# Nanobody variants against a DUF4189 domain-containing protein

Target, a DUF4189 domain-containing protein from Alphaproteobacteria: MLRILQTAIVSMALLAGTAMAQSAPQYWVTYAHDTKTGAWGLGWGKTDRQATINDALSRCAKPGCKSGDVTLARCIAAAQGTQGGPWFAAGNDANTAQGHAMRFCRNGGAGSTCEVQAVRCGG

Starting nanobody (VHH): EVQLVESGGGLVQPGGSLTLSCAASGFTFSKFIMAWYRQAPGKKRELVAFIFLPGGTDYMDSVKGRFTISRDNAKNSVYLQMNSLRAEDTAVYYCAAMRGPYMPYSWGQGTLVTVSS

Modelled complex:
């Protein structure tokens, strides 16, 4: 007959906790690239920096793969043309990440041949 | 192995000039956007300038008109010409090779610039 008294205590704890816990998840993104083979991979959607690096490295999948610096963002994109690249950019939505990657690709020497190769977003 | 080696740092008086150099090896230099960053004592590392392919440039506001970034793809080198130096330009200057905006792929070890009377 003591089960009814526990419900009120749980309700009070939930109200106190909800106002303090309402921050959006902070995702990390990065890339990995092997400059000799041209291999690359993206890391995204994780809240741990090293896990993000490991994700990118595993997708790049070559002994010469090296990650770039990680950054806080929801999305990362890759763009490449017929010459040069890949180029990578982060953004808080897919369109922003793609637009930035394409701008770097065009300015990276590939001009009008640039195409988005991948967009990946957490959440 | 990707290597970036900075040189040209030193002690200089306010109003003076220095040219920093960064020699690159172990990658296809002409396929990277190159940048200079700096870190003053007790401050976070900040972007100073970067140079696109085929050579468009951008600068932080506090150095516009005083600093010029350039590159020589034949020599695998990037340069920072610093004019009208001020005490607040005192920092370790780092060369960076970039595969994306604000996402450097590789860093040099840095070269110290001290601007003092």

The site spans target strand residues Y31, H33 and W87 to A89, a helix carrying F104 and N107, and loops bearing T35, K66 and D69. The starting binder meets the strands and loops mainly through CDR3, while CDR2 lies against the helix. Numbering is sequential along each chain and follows no antibody scheme.

All structures and outcomes here come from computation, not experiment. Each variant makes one change to the best design so far.

## Y105L

Versus the starting design, Y105L is predicted to bind worse. In CDR3, Y105 rests against target Y31, H33, T35 and K66 and hydrogen-bonds to the H33 backbone. Leucine keeps only the packing with Y31 and K66, so the lost reach and hydrogen bonding probably account for the drop.

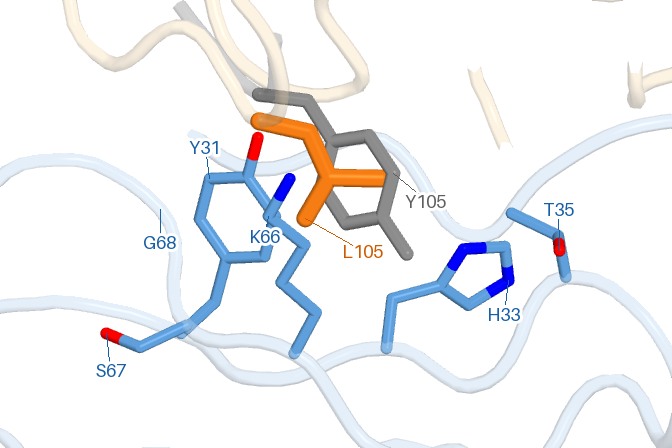
Y105L beside target Y31, H33, T35 and K66, with the old side chain gray, the new one orange and target residues blue. These views use one predicted model apiece and draw its polar contacts as dashes; only those that persist from model to model count as bonds in the text.

## G100D

With G100D, predicted binding weakens sharply. G100, in CDR3, only grazes target F88 and F104, and the aspartate variant cannot be placed reliably. A charge likely suits these aromatic neighbors poorly, and any side chain may crowd them.

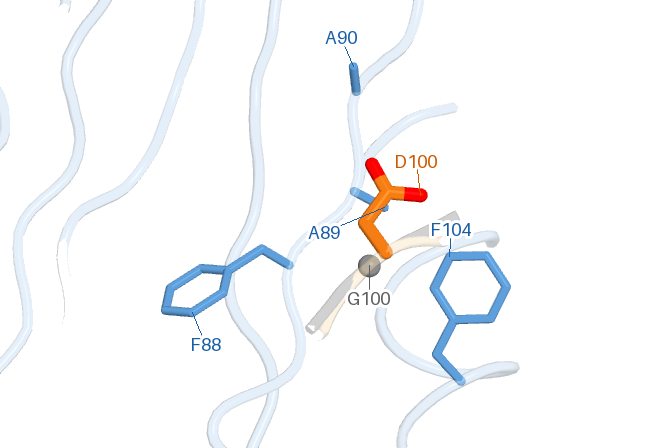
G100D near target F88, A89, A90 and F104.

## G100M

Modelled binding deteriorates greatly with G100M. Methionine is uncharged and flexible, yet glycine's light contact again gives way to an uncertain placement. This suggests a limit of space or backbone geometry beyond any effect of charge.

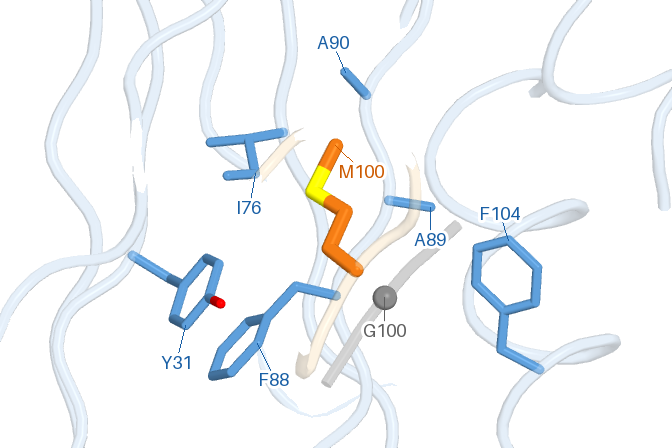
G100M near target Y31, I76, F88 and F104.

## R99T

The R99T variant is expected to bind far more weakly than the best design so far. In CDR3, R99 lies against target Y31, H33, W87 and F88, and its backbone hydrogen-bonds to that of F88. Threonine yields no dependable complex, perhaps because a short, polar side chain cannot cover this aromatic patch.

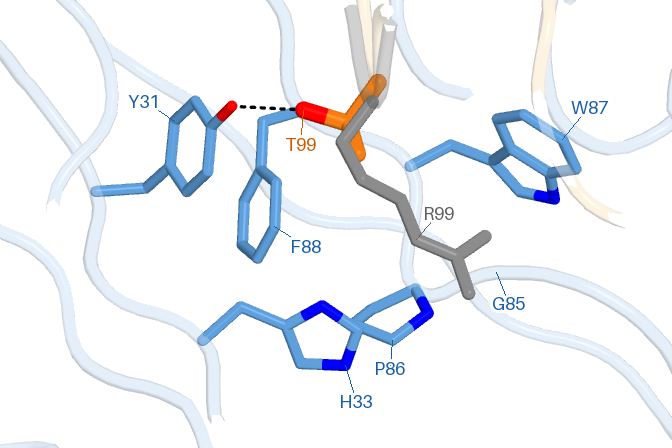
R99T among target Y31, H33, W87 and F88.

## F52N

F52N sends predicted binding steeply downward. F52, in CDR2, sits against F104 and N107 of the target helix, whereas asparagine only brushes N107. The likely cost is the lost hydrophobic contact with the helix.

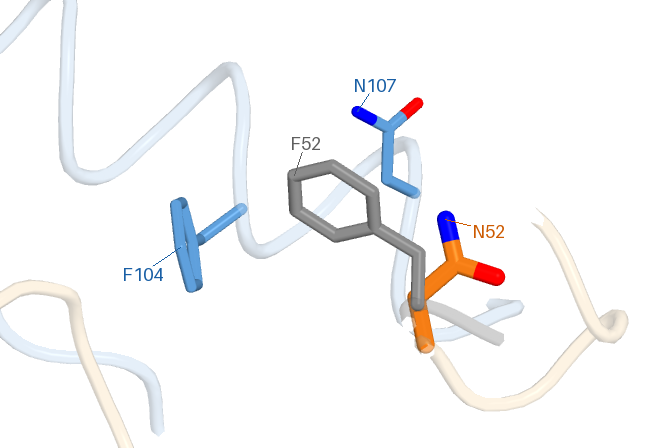
F52N beside target F104 and N107.

## R99P

Versus the best design so far, R99P is predicted to bind far worse. The model gives no trustworthy arrangement in which to compare contacts. Proline restricts the loop and lacks an amide hydrogen, which could disrupt the backbone pairing with target F88.

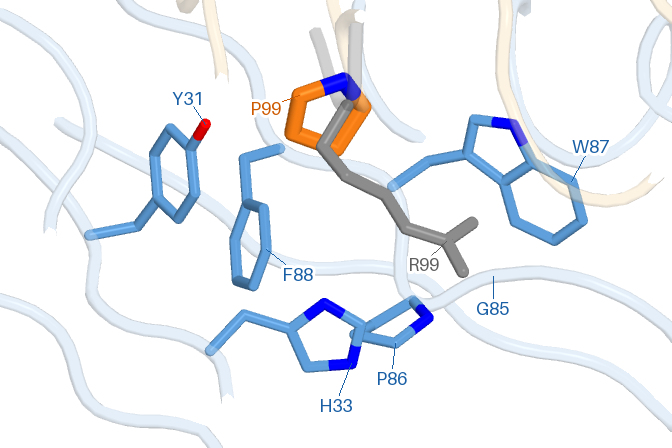
R99P among target Y31, H33, W87 and F88.

## G100F

When G100F is applied, computed binding weakens greatly. Although the glycine lies near target F88 and F104, adding a ring leaves the binder without a credible position. As with methionine, bulk seems to outweigh any hydrophobic benefit.

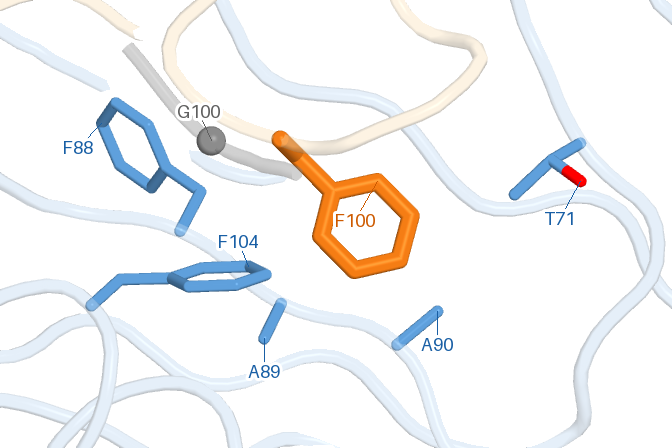
G100F near target T71, F88, A89 and F104.

## R99L

Predicted binding improves with R99L, and the change is carried forward. The binder shifts, and leucine gives up target W87 but keeps Y31, H33, F88 and the backbone bond to F88. The patch apparently needs a sizeable nonpolar surface more than it needs arginine's charge.

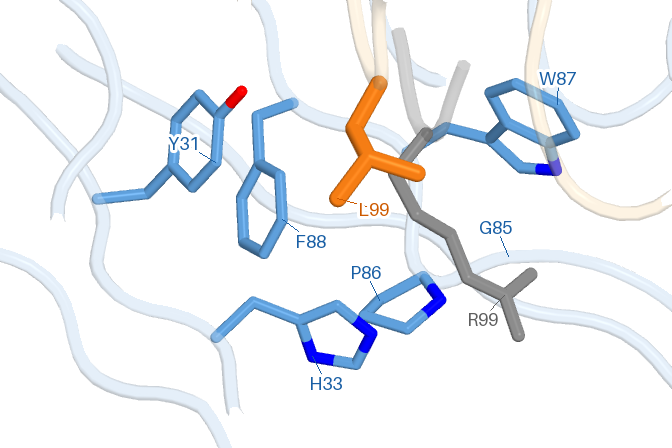
R99L among target Y31, H33, W87 and F88.

## Y105L on the R99L design

Here Y105L is expected to bind about as strongly as the best design so far, and Y105 stays. Leucine again loses target H33 and T35, but in a shifted pose it keeps a backbone bond to K66 and reaches S67 and G68. Binder M103 also gains target D69 and T71. These gains may offset the losses, so a change's cost can depend on the surrounding sequence.

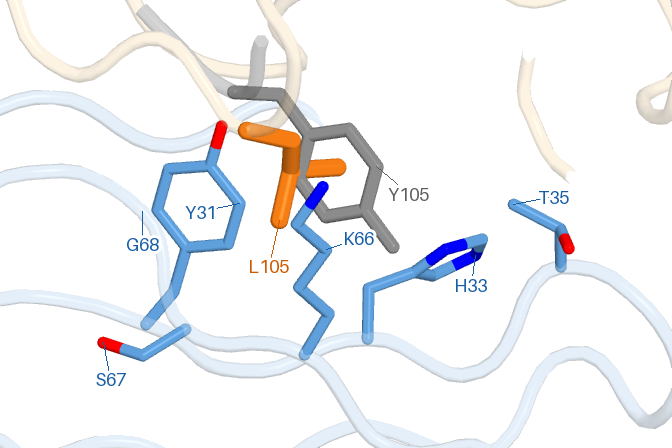
Y105L beside target Y31, K66, S67 and G68.

## M103P

M103P moves modelled binding sharply downward. At this CDR3 position, both residues touch target Y31 and make a backbone hydrogen bond to it. Proline adds target D69 and T71 as the binder moves, while binder P104 loses its packing against D69. The contacts alone do not explain so large a drop.

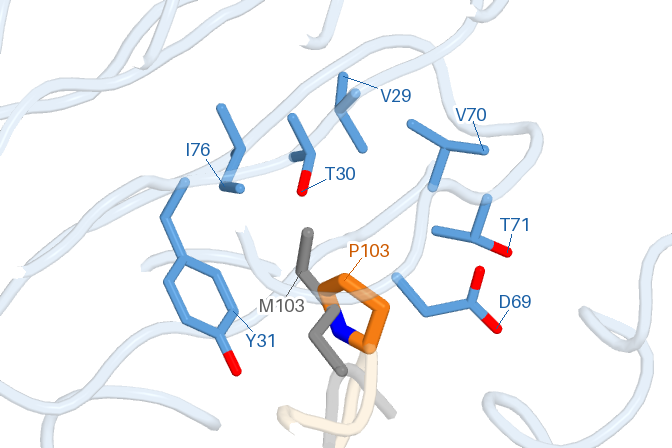
M103P near target Y31, D69 and T71.

## K31R

Versus the best design so far, K31R is predicted to bind about equally well and is not kept. Binder K31, in CDR1, hydrogen-bonds to target H33, while arginine finds no lasting partner. That bond therefore seems to contribute little.

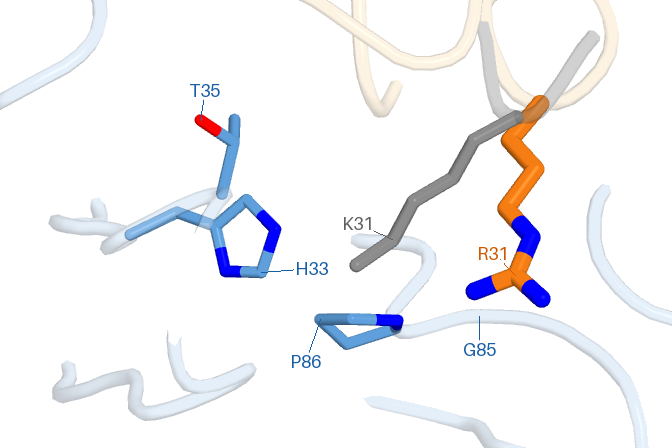
K31R near target H33, T35, G85 and P86.

## Y105D

With Y105D, expected binding weakens drastically. Tyrosine spans target Y31, H33, T35 and K66, but the aspartate variant has no reliable placement. A short, charged side chain probably cannot supply the nonpolar contact that leucine still offers.

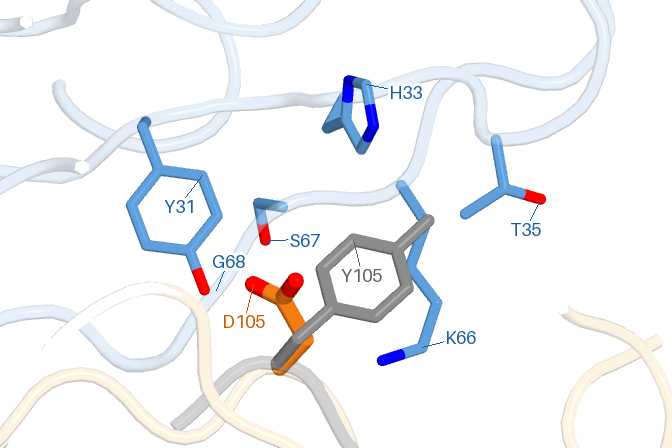
Y105D laid onto the earlier design's pose, beside target Y31, H33, T35 and K66.

## G100V

Computed binding deteriorates with G100V. Valine makes fuller contact than glycine, reaching target Y31 and F88, but the pose changes. Binder L99 loses its backbone bond to F88, and binder I33 and F52 lose target F104 and N107, respectively. Accommodating a side chain here appears to cost more than it adds.

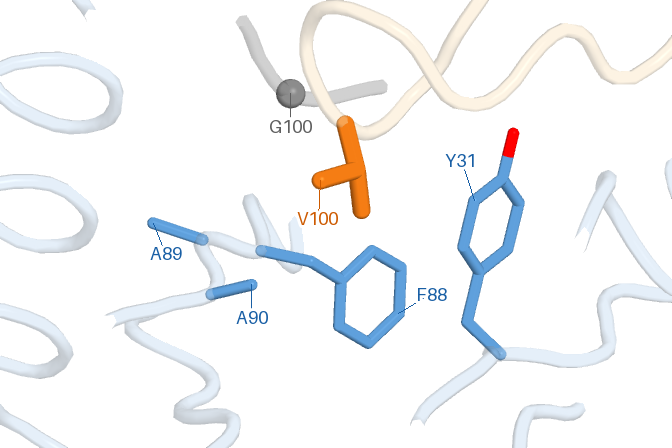
G100V near target Y31, F88, A89 and A90.

## P54N

The P54N variant is predicted to bind more strongly than the best design so far, which now becomes P54N/R99L. P54, in CDR2, has no consistent target contact, whereas asparagine hydrogen-bonds to the backbone of target N107. The pose adjusts and binder M103 reaches target A89. The new bond, a less constrained loop, or both could be responsible.

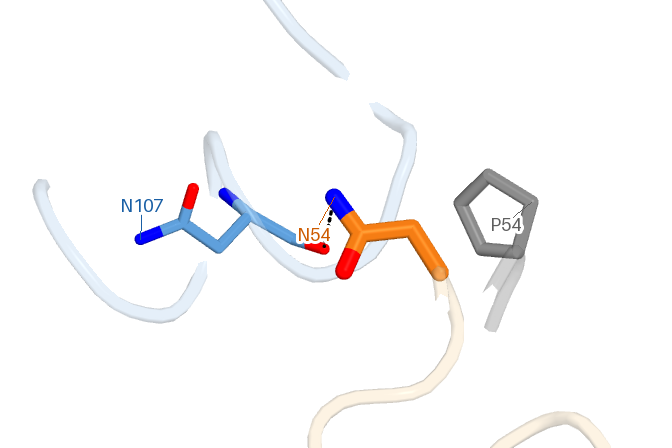
P54N beside target N107.

## F52Y

F52Y moves predicted binding in neither direction, and F52 stays. Tyrosine keeps contact with target N107 and adds a hydrogen bond to it, but loses F104. Given the result for asparagine, a large ring against the helix seems to matter more than its exact partner.

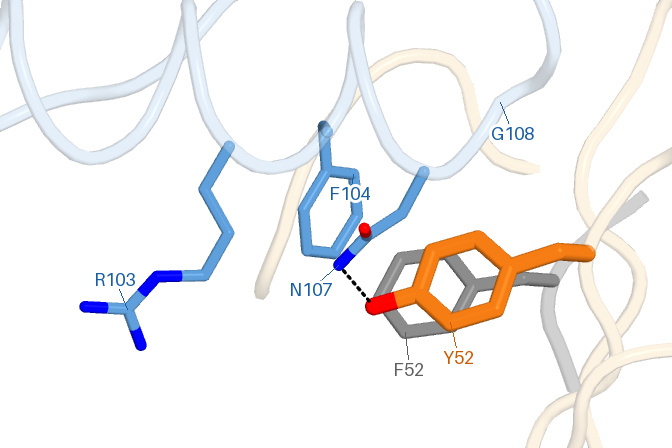
F52Y beside target R103, F104, N107 and G108.

## Y105W

Versus the best design so far, Y105W binds about equally well in the model and is not adopted. Tryptophan still covers target Y31, T35 and K66, and it hydrogen-bonds to the K66 backbone while the bonds to Y31 and H33 disappear. Either aromatic side chain appears adequate.

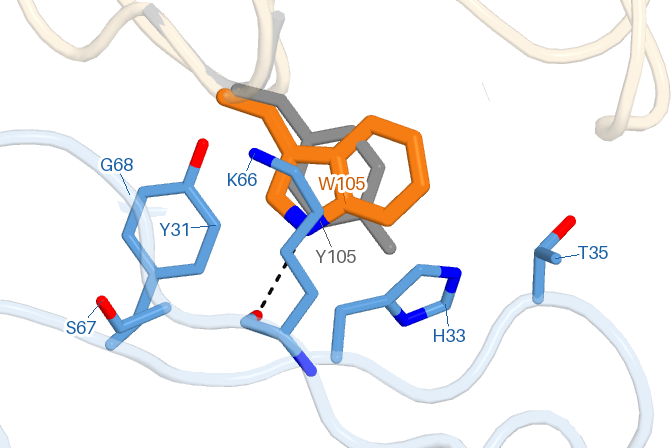
Y105W beside target Y31, H33, T35 and K66.

## M103P on the P54N/R99L design

When M103P is applied here, predicted binding again weakens greatly. Methionine now reaches target V29, T30, Y31, T71, I76 and A89, while proline meets only Y31 and D69. The binder also repositions, bringing its L47 and F50 against the target's N-terminal segment. Lost reach may contribute, but proline's backbone constraint would fit both M103P results.

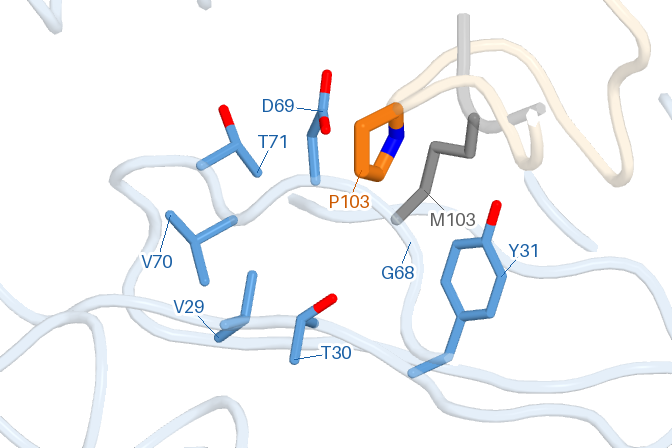
M103P near target V29, T30, Y31, D69 and T71.

## Y105D on the P54N/R99L design

Modelled binding again deteriorates severely with Y105D. Where tyrosine lies against target Y31, T35 and K66, aspartate leaves the whole complex uncertain. The CDR2 change evidently does not compensate.

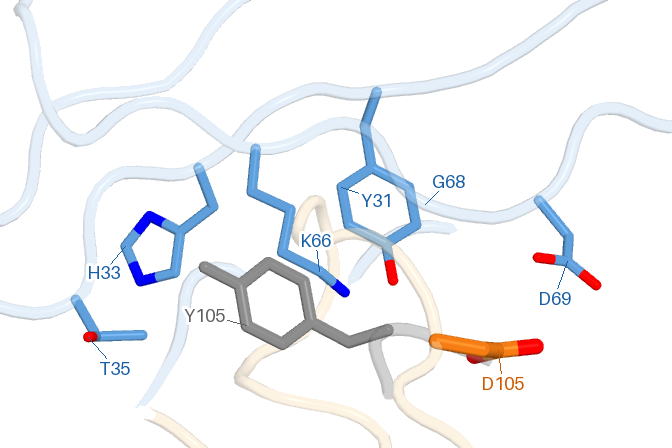
Y105D laid onto the earlier design's pose, beside target Y31, T35, K66 and D69.

## P101Y

The P101Y variant is expected to bind more strongly than the best design so far, and the change is kept. In CDR3, tyrosine retains proline's contacts with target A89 and F104, extends to target H100 and forms a backbone-to-backbone hydrogen bond with F88. Binder M98 also gains target F104, though binder M103 trades target I76 and A89 for D69. The larger ring and newly available amide hydrogen plausibly both help.

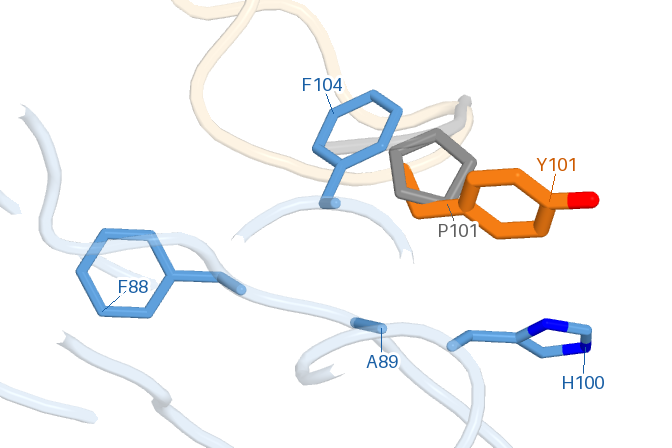
P101Y among target F88, A89, H100 and F104.

## P54N/R99L/P101Y

The best design overall carries P54N/R99L/P101Y. It is predicted to bind far better than the start, with a confidently modelled interface.

Final sequence: EVQLVESGGGLVQPGGSLTLSCAASGFTFSKFIMAWYRQAPGKKRELVAFIFLNGGTDYMDSVKGRFTISRDNAKNSVYLQMNSLRAEDTAVYYCAAMLGYYMPYSWGQGTLVTVSS

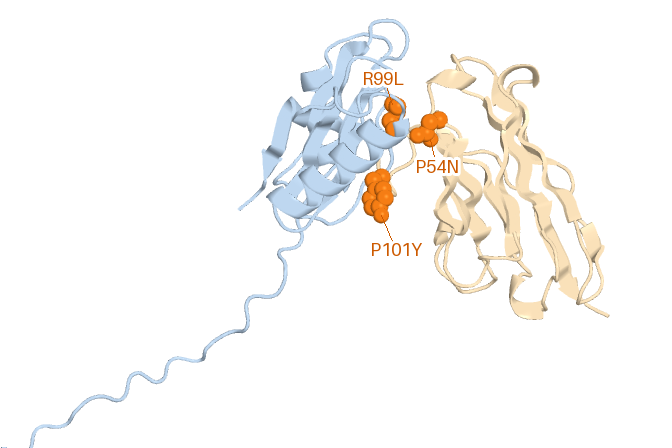
The whole final complex, with the target pale blue, the binder pale orange and the P54N/R99L/P101Y side chains as orange spheres.

## What the target wants from a binder

The predictions favor a CDR3 whose backbone hydrogen-bonds to target Y31, D69 and F88 while its side chains cover the nearby nonpolar surface. On the binder, that means leucine at 99, glycine at 100, tyrosine at 101 and methionine at 103. Position 105 takes tyrosine or tryptophan, and tolerates leucine alongside L99.

Against the target helix, the predictions favor an aromatic residue at binder position 52. They also prefer asparagine to proline at 54, although its hydrogen bond is not among the final model's contacts. In that model, target F104 is surrounded by binder I33, F50, F52, M98 and Y101. Binder D58 forms a salt bridge with target R103, and binder W107 hydrogen-bonds to target D69, though neither position is varied here.

The changes to avoid, by these predictions, are added side chains at binder position 100, proline at 99 or 103, and short polar or charged residues at 52, 99 or 105.